The target is SH3 domain-binding glutamic acid-rich-like protein 2-A, from Gnathostomata.

Target sequence: MVIKVFLASSSSFVTIKKRQQEVLQFLEANRIEYEEVDITMLEEMRQWMYKNIPKDRLPGQGNPLPPQIFNDNAYCGDYESFFESKESNTVFLFLQLKARPAQKEL

Starting nanobody, numbered sequentially rather than by an antibody scheme: EVQLVESGGGLVQPGGSLRLSCAASGFTFGLYAMSWVRQAPGKGLEWIGRISIIDVTYYNPSLKSLVTISRDNSKNTLYLQMNSLRAEDTATYYCARVYSGSFGMDYWGQGTTVTVSS

This is the structural model for those sequences.
Amino acid sequence: MVIKVFLASSSSFVTIKKRQQEVLQFLEANRIEYEEVDITMLEEMRQWMYKNIPKDRLPGQGNPLPPQIFNDNAYCGDYESFFESKESNTVFLFLQLKARPAQKEL
Amino acid sequence: EVQLVESGGGLVQPGGSLRLSCAASGFTFGLYAMSWVRQAPGKGLEWIGRISIIDVTYYNPSLKSLVTISRDNSKNTLYLQMNSLRAEDTATYYCARVYSGSFGMDYWGQGTTVTVSS
């Protein structure tokens, strides 16, 4: 199982840049392996992303914005749902990962 | 064919600075995270850091204050800036392409040698 983060490698929007960075930094800090998938230059991957987000999780208008998070081919969510999972301490459930081995409990 | 060619190595005095370059060809450079790794004589590989496709950088904590990774996608070039060099920084420096996961590297350059000697 590999976490895949669909990213815009070239974006002029500061908000998108910051959200993408925040997701990657969280995965790195928690030593969660992931792949970056560009949707700016890779039209096929952008279309795959659009088709593989469940219809009931698509935005009401417009296209879903990066970052978009998958576990292999299974949709996890967008930045808002990632942020909510951190706030509710359910991020590993959100990523569909087993809990990490217990941290040192000393 | 994927090719990575490091350059900019050489002899430098302790406390000096050096910028290494890695020229990439045979693939779309901006689609891949890139990494720097070094190997001191008689030692194993030591990961230096990585730059993501969105230019976010990650460093080995022991080297973080000494190195800066950057990239110029218009020139297909990866850079490693090294400052305040010490004798223990003597090594062969490699760039590598990241293909999957946080640390999976599929293509490596032949390396450029840096010698720090007083």

All structures and binding outcomes here are computed predictions, not measurements.

## Mutant 1: position 33

Is predicted binding to the target lower or higher after A33H?

Lower. The model cannot place the binder reliably with either alanine or histidine at this CDR1 position, so no contacts explain the drop. The starting design remains the parent sequence, the best so far and the basis for the next mutant.

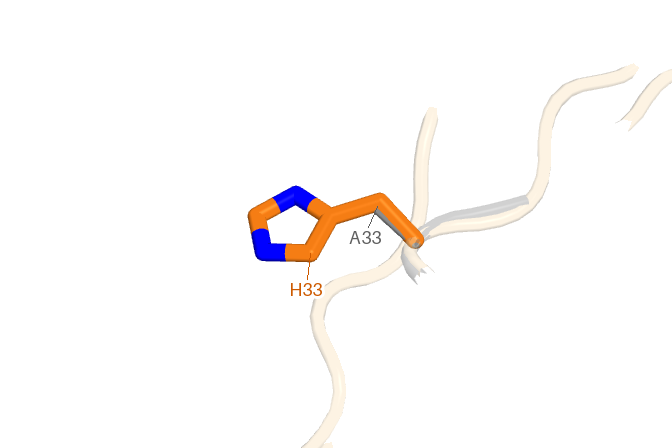
A33H, with the old binder laid onto the new pose, the old side chain gray and the new one orange; target residues, blue in close-ups, are too distant to draw here. In every panel, a dashed line is a polar contact in that particular model; the description keeps to bonds found in a majority of the models.

## Mutant 2: position 100

Is S100G bad news for predicted binding?

No, it is good news. The previously uncertain complex now takes a defined shape, although the binder's Gly100, in CDR3, only grazes target Glu33. Glycine may help indirectly, by allowing a loop conformation that serine disfavors. S100G joins the parent sequence.

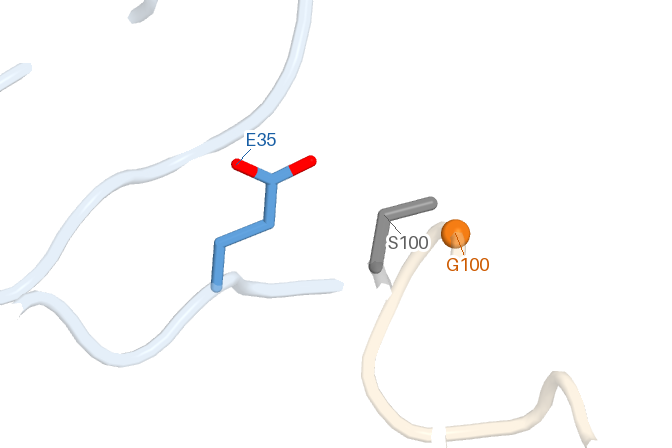
S100G, shown with target Glu35.

## Mutant 3: position 102

Would S102R be expected to hurt the binder's grip on the target?

Yes, it should weaken binding. The binder's Ser102, in CDR3, rests against target Tyr34, and their backbones share a hydrogen bond. With arginine, no dependable arrangement emerges. Its long side chain may be awkward where the backbones run so close, despite the acidic residues nearby. Serine stays.

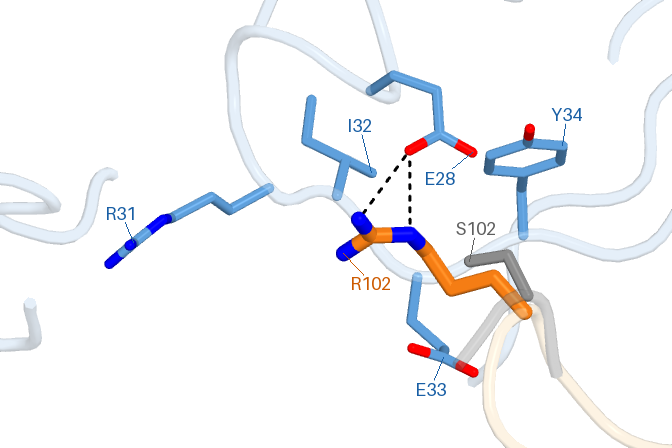
S102R, shown with target Glu28, Arg31, Ile32, Glu33 and Tyr34.

## Mutant 4: position 102

True or false: relative to the parent sequence, S102L is predicted to favor binding?

False; it is predicted to disfavor binding strongly. Whereas the binder's Ser102 pairs with the backbone of target Tyr34, the leucine mutant cannot be positioned with confidence. A branched hydrocarbon side chain, unable to form hydrogen bonds, probably suits this polar spot poorly. The replacement is dropped.

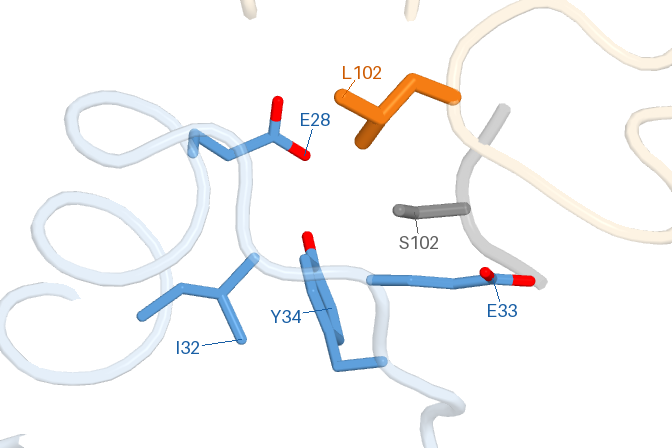
S102L, shown with target Glu28, Ile32, Glu33 and Tyr34.

## Mutant 5: position 102

How does S102N alter the modelled interaction with the target?

It enhances it. The binder's Asn102 keeps serine's backbone pairing and packing with target Tyr34, and adds hydrogen bonds to target Glu28 and the Tyr34 backbone. Its compact amide, both donor and acceptor, seems well sized to reach these partners. Elsewhere, the binder's Tyr58 loses contact with target Leu24. S102N is carried forward.

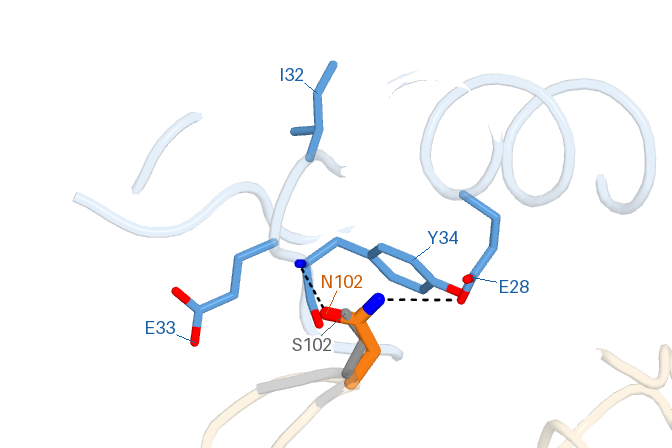
S102N, shown with target Glu28, Ile32, Glu33 and Tyr34.

## Mutant 6: position 54

True or false: the I54T mutant is predicted to bind less tightly than the parent sequence?

True, far less tightly. The binder's Ile54, in CDR2, nestles against target Leu7 on a strand and Gln20, Gln21 and Leu24 on a helix. Threonine leaves the binding mode uncertain. Being smaller and more polar, it probably cannot cover the leucines as isoleucine does. Isoleucine stays.

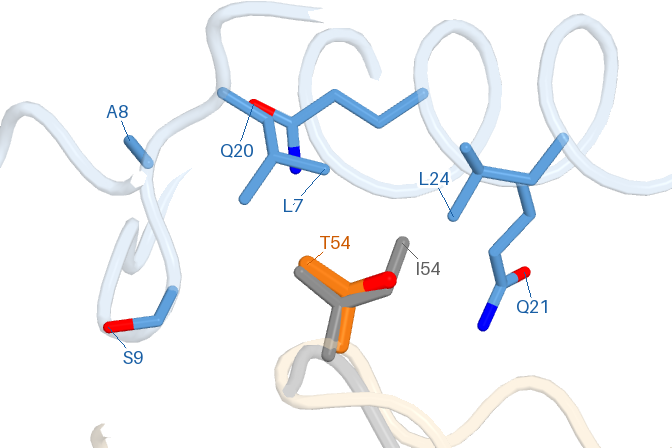
I54T, shown with target residues including Leu7, Gln20, Gln21 and Leu24.

## Mutant 7: position 50

Is computed binding lower or higher after R50Y?

Much lower. The binder's Arg50, in CDR2, forms a salt bridge with Glu28 on the target helix. With tyrosine, the model finds no convincing complex. Tyrosine can donate a hydrogen bond but has no positive charge, which suggests that the charge pairing matters. The parent sequence is unchanged.

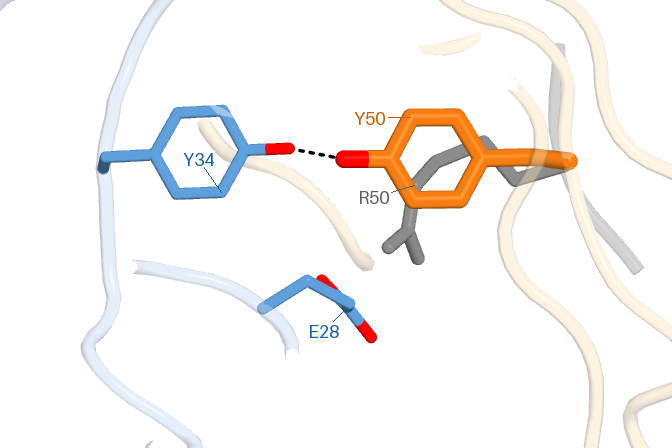
R50Y, shown with target Glu28 and Tyr34.

## Mutant 8: position 50

Is R50G bad news for the binder's predicted affinity?

Yes, very bad news. Glycine removes the side chain that reaches target Glu28, and the binder's placement again becomes unreliable. Since a large and a tiny neutral residue both fare badly, the missing salt bridge is the likeliest common cause. The binder keeps Arg50.

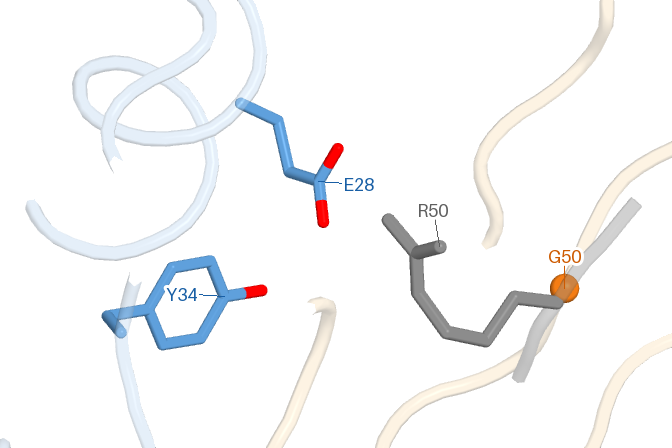
R50G, shown with target Glu28 and Tyr34.

## Mutant 9: position 56

Would V56A hurt the binder's modelled grip?

No, it would improve it. The binder's Val56, in CDR2, leans on target Gln21, whereas Ala56 makes no lasting contact with the target. The contacts alone do not explain the gain, though a smaller side chain might let the loop settle more comfortably. V56A enters the parent sequence.

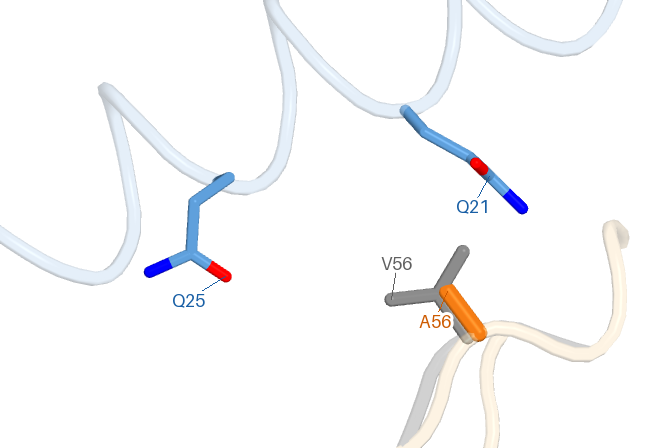
V56A, shown with target Gln21 and Gln25.

## Mutant 10: position 102

True or false: relative to the parent sequence, N102W is expected to favor binding?

False; predicted binding falls sharply. The binder's Asn102 hydrogen-bonds to target Glu28 and Tyr34, while tryptophan yields no trustworthy complex. Its bulky ring system probably neither fits this close approach nor reproduces the amide's bonds. Asparagine stays.

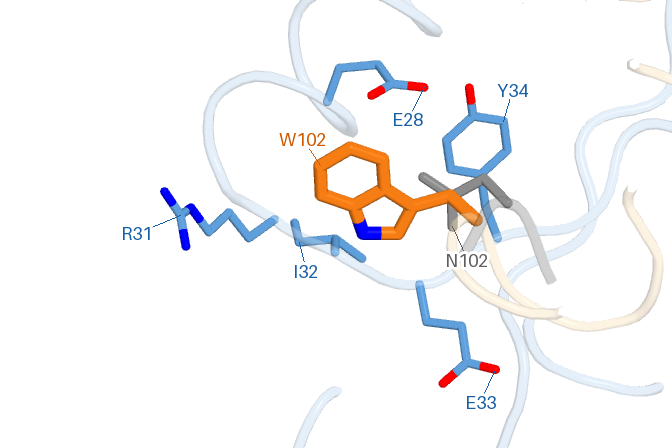
N102W, shown with target Glu28, Arg31, Ile32, Glu33 and Tyr34.

## Mutant 11: position 58

How does Y58R alter the predicted interaction?

It greatly diminishes it. The binder's Tyr58, in CDR2, lies against Gln25 and Glu28 of the target helix, and with arginine the docking is unresolved. A flat ring appears to serve this surface better than a flexible, charged chain, even beside a glutamate. The replacement is not kept.

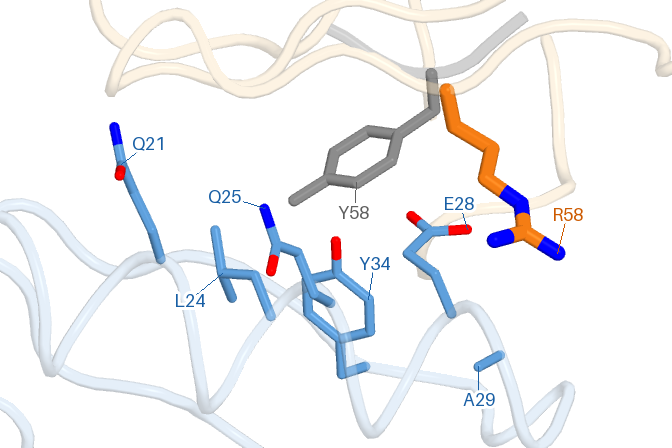
Y58R, shown with target residues including Leu24, Gln25 and Glu28.

## Mutant 12: position 102

True or false: the N102R mutant is computed to bind less tightly than the parent sequence?

True, by a wide margin. The binder's Arg102 retains the backbone pairing and packing with target Tyr34, forms a salt bridge with Glu28, and meets Glu33 through packing and a backbone hydrogen bond. However, asparagine's additional bond to the Tyr34 backbone disappears, and the binder's Phe103 no longer rests on target Glu33. The new salt bridge apparently cannot make up for a disturbed fit, so asparagine stays.

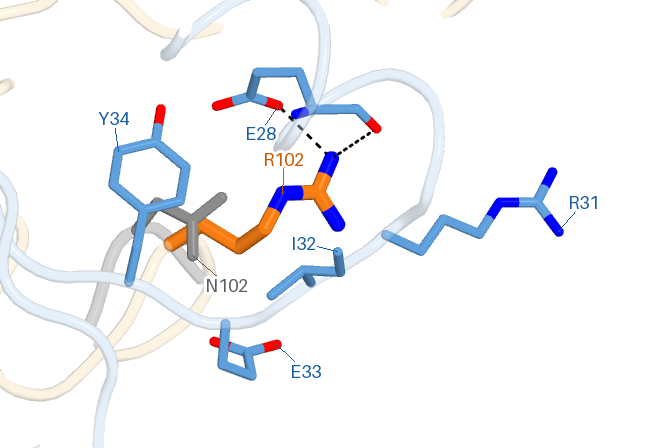
N102R, shown with target Glu28, Arg31, Ile32, Glu33 and Tyr34.

## Mutant 13: position 58

Is predicted binding lower or higher after Y58F?

Higher. The binder's Phe58 preserves tyrosine's contacts with target Gln25 and Glu28 and also reaches Leu24. Without the hydroxyl, the ring may sit more easily against that nonpolar side chain. Y58F is carried forward.

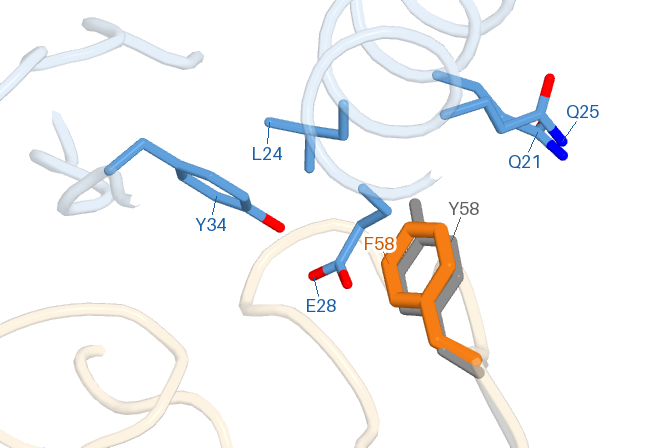
Y58F, shown with target Gln21, Leu24, Gln25, Glu28 and Tyr34.

## Mutant 14: position 103

Is F103Y bad news for modelled binding?

No, it is neither good nor bad. The binder's Phe103, in CDR3, lies against target Arg31 and Glu33, while Tyr103 keeps only the Glu33 contact. The shared ring may supply most of what is needed here. With no clear gain, phenylalanine stays.

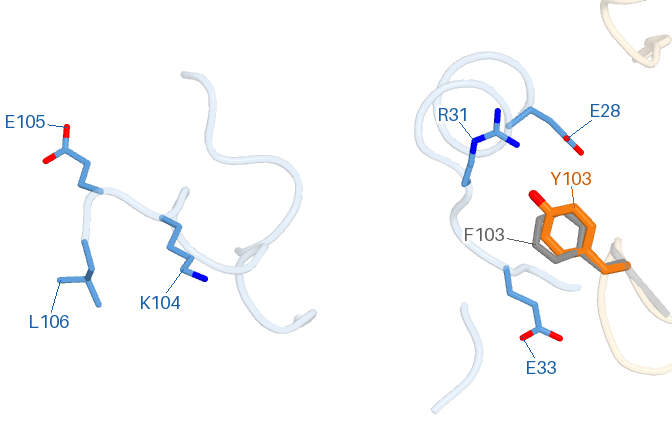
F103Y, shown with target Glu28, Arg31, Glu33, Lys104, Glu105 and Leu106.

## Mutant 15: position 58

Would F58N be expected to hurt the binder's grip?

Yes, it should weaken binding severely. The binder's Phe58 spans target Leu24, Gln25 and Glu28, but Asn58 touches only Glu28. A small polar amide presumably cannot replace the ring's broad contact with the helix. The parent sequence keeps phenylalanine.

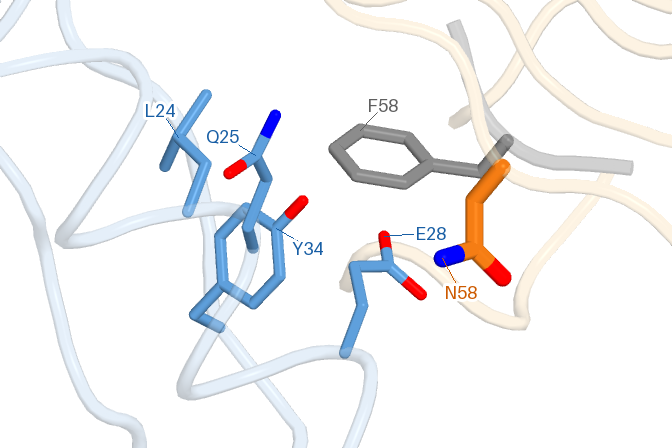
F58N, shown with target Leu24, Gln25, Glu28 and Tyr34.

## Mutant 16: position 30

True or false: relative to the parent sequence, G30P is predicted to favor binding?

False; predicted binding is about the same. Glycine and proline at this CDR1 position both merely brush target Met41. Exchanging a flexible residue for a rigid one seems to matter little at this edge of the interface. Glycine stays.

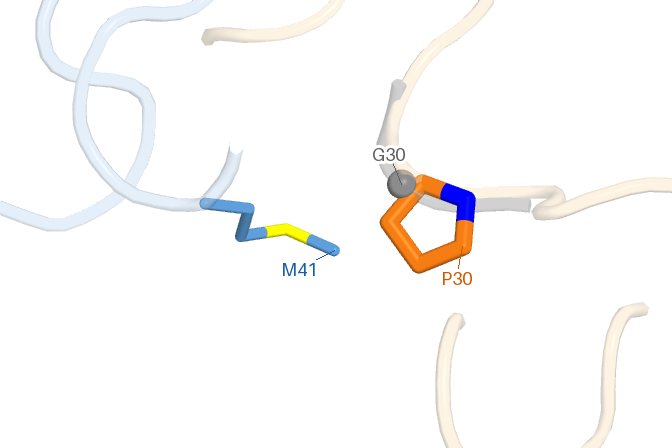
G30P, shown with target Met41.

## What this target wants from a binder

The best design is mutant 13, which carries S100G/S102N/V56A/Y58F and is predicted to bind far better than the starting nanobody.

Its sequence: EVQLVESGGGLVQPGGSLRLSCAASGFTFGLYAMSWVRQAPGKGLEWIGRISIIDATFYNPSLKSLVTISRDNSKNTLYLQMNSLRAEDTATYYCARVYGGNFGMDYWGQGTTVTVSS

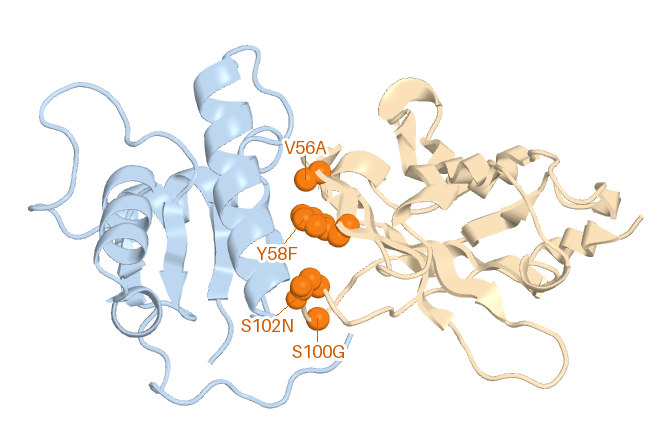
The whole final complex, with the target pale blue, the binder pale orange and the side chains that differ from the start as orange spheres.

The predictions favor a CDR2 that combines charge pairing with nonpolar packing. Binder position 50 calls for a positive side chain, here arginine, to pair with target Glu28. Position 54 suits a hydrophobic isoleucine against target Leu7, Gln20 and Leu24. Position 58 suits an aromatic ring across target Leu24, Gln25 and Glu28, with phenylalanine ahead of tyrosine.

In CDR3, they favor a compact polar residue at position 102, above all asparagine, which hydrogen-bonds to target Glu28 and the Tyr34 backbone. Either phenylalanine or tyrosine serves at binder position 103, against target Glu33. Small residues are preferred at binder positions 100 (glycine) and 56 (alanine), despite making little or no contact.

The binder's Leu31 also packs against target Asp38, Met41 and Leu42, and its Ile53 meets target Leu7, Glu36 and Asp38, with a backbone hydrogen bond to Glu36. Neither position is varied here, so their preferences remain untested.

The predictions argue against histidine at binder position 33, loss of the charge at 50, threonine at 54, loss of the ring at 58, and long, bulky or nonpolar side chains at 102. They also caution against adding arginine merely because a target glutamate is close: at both 58 and 102, fit appears to count for more than charge.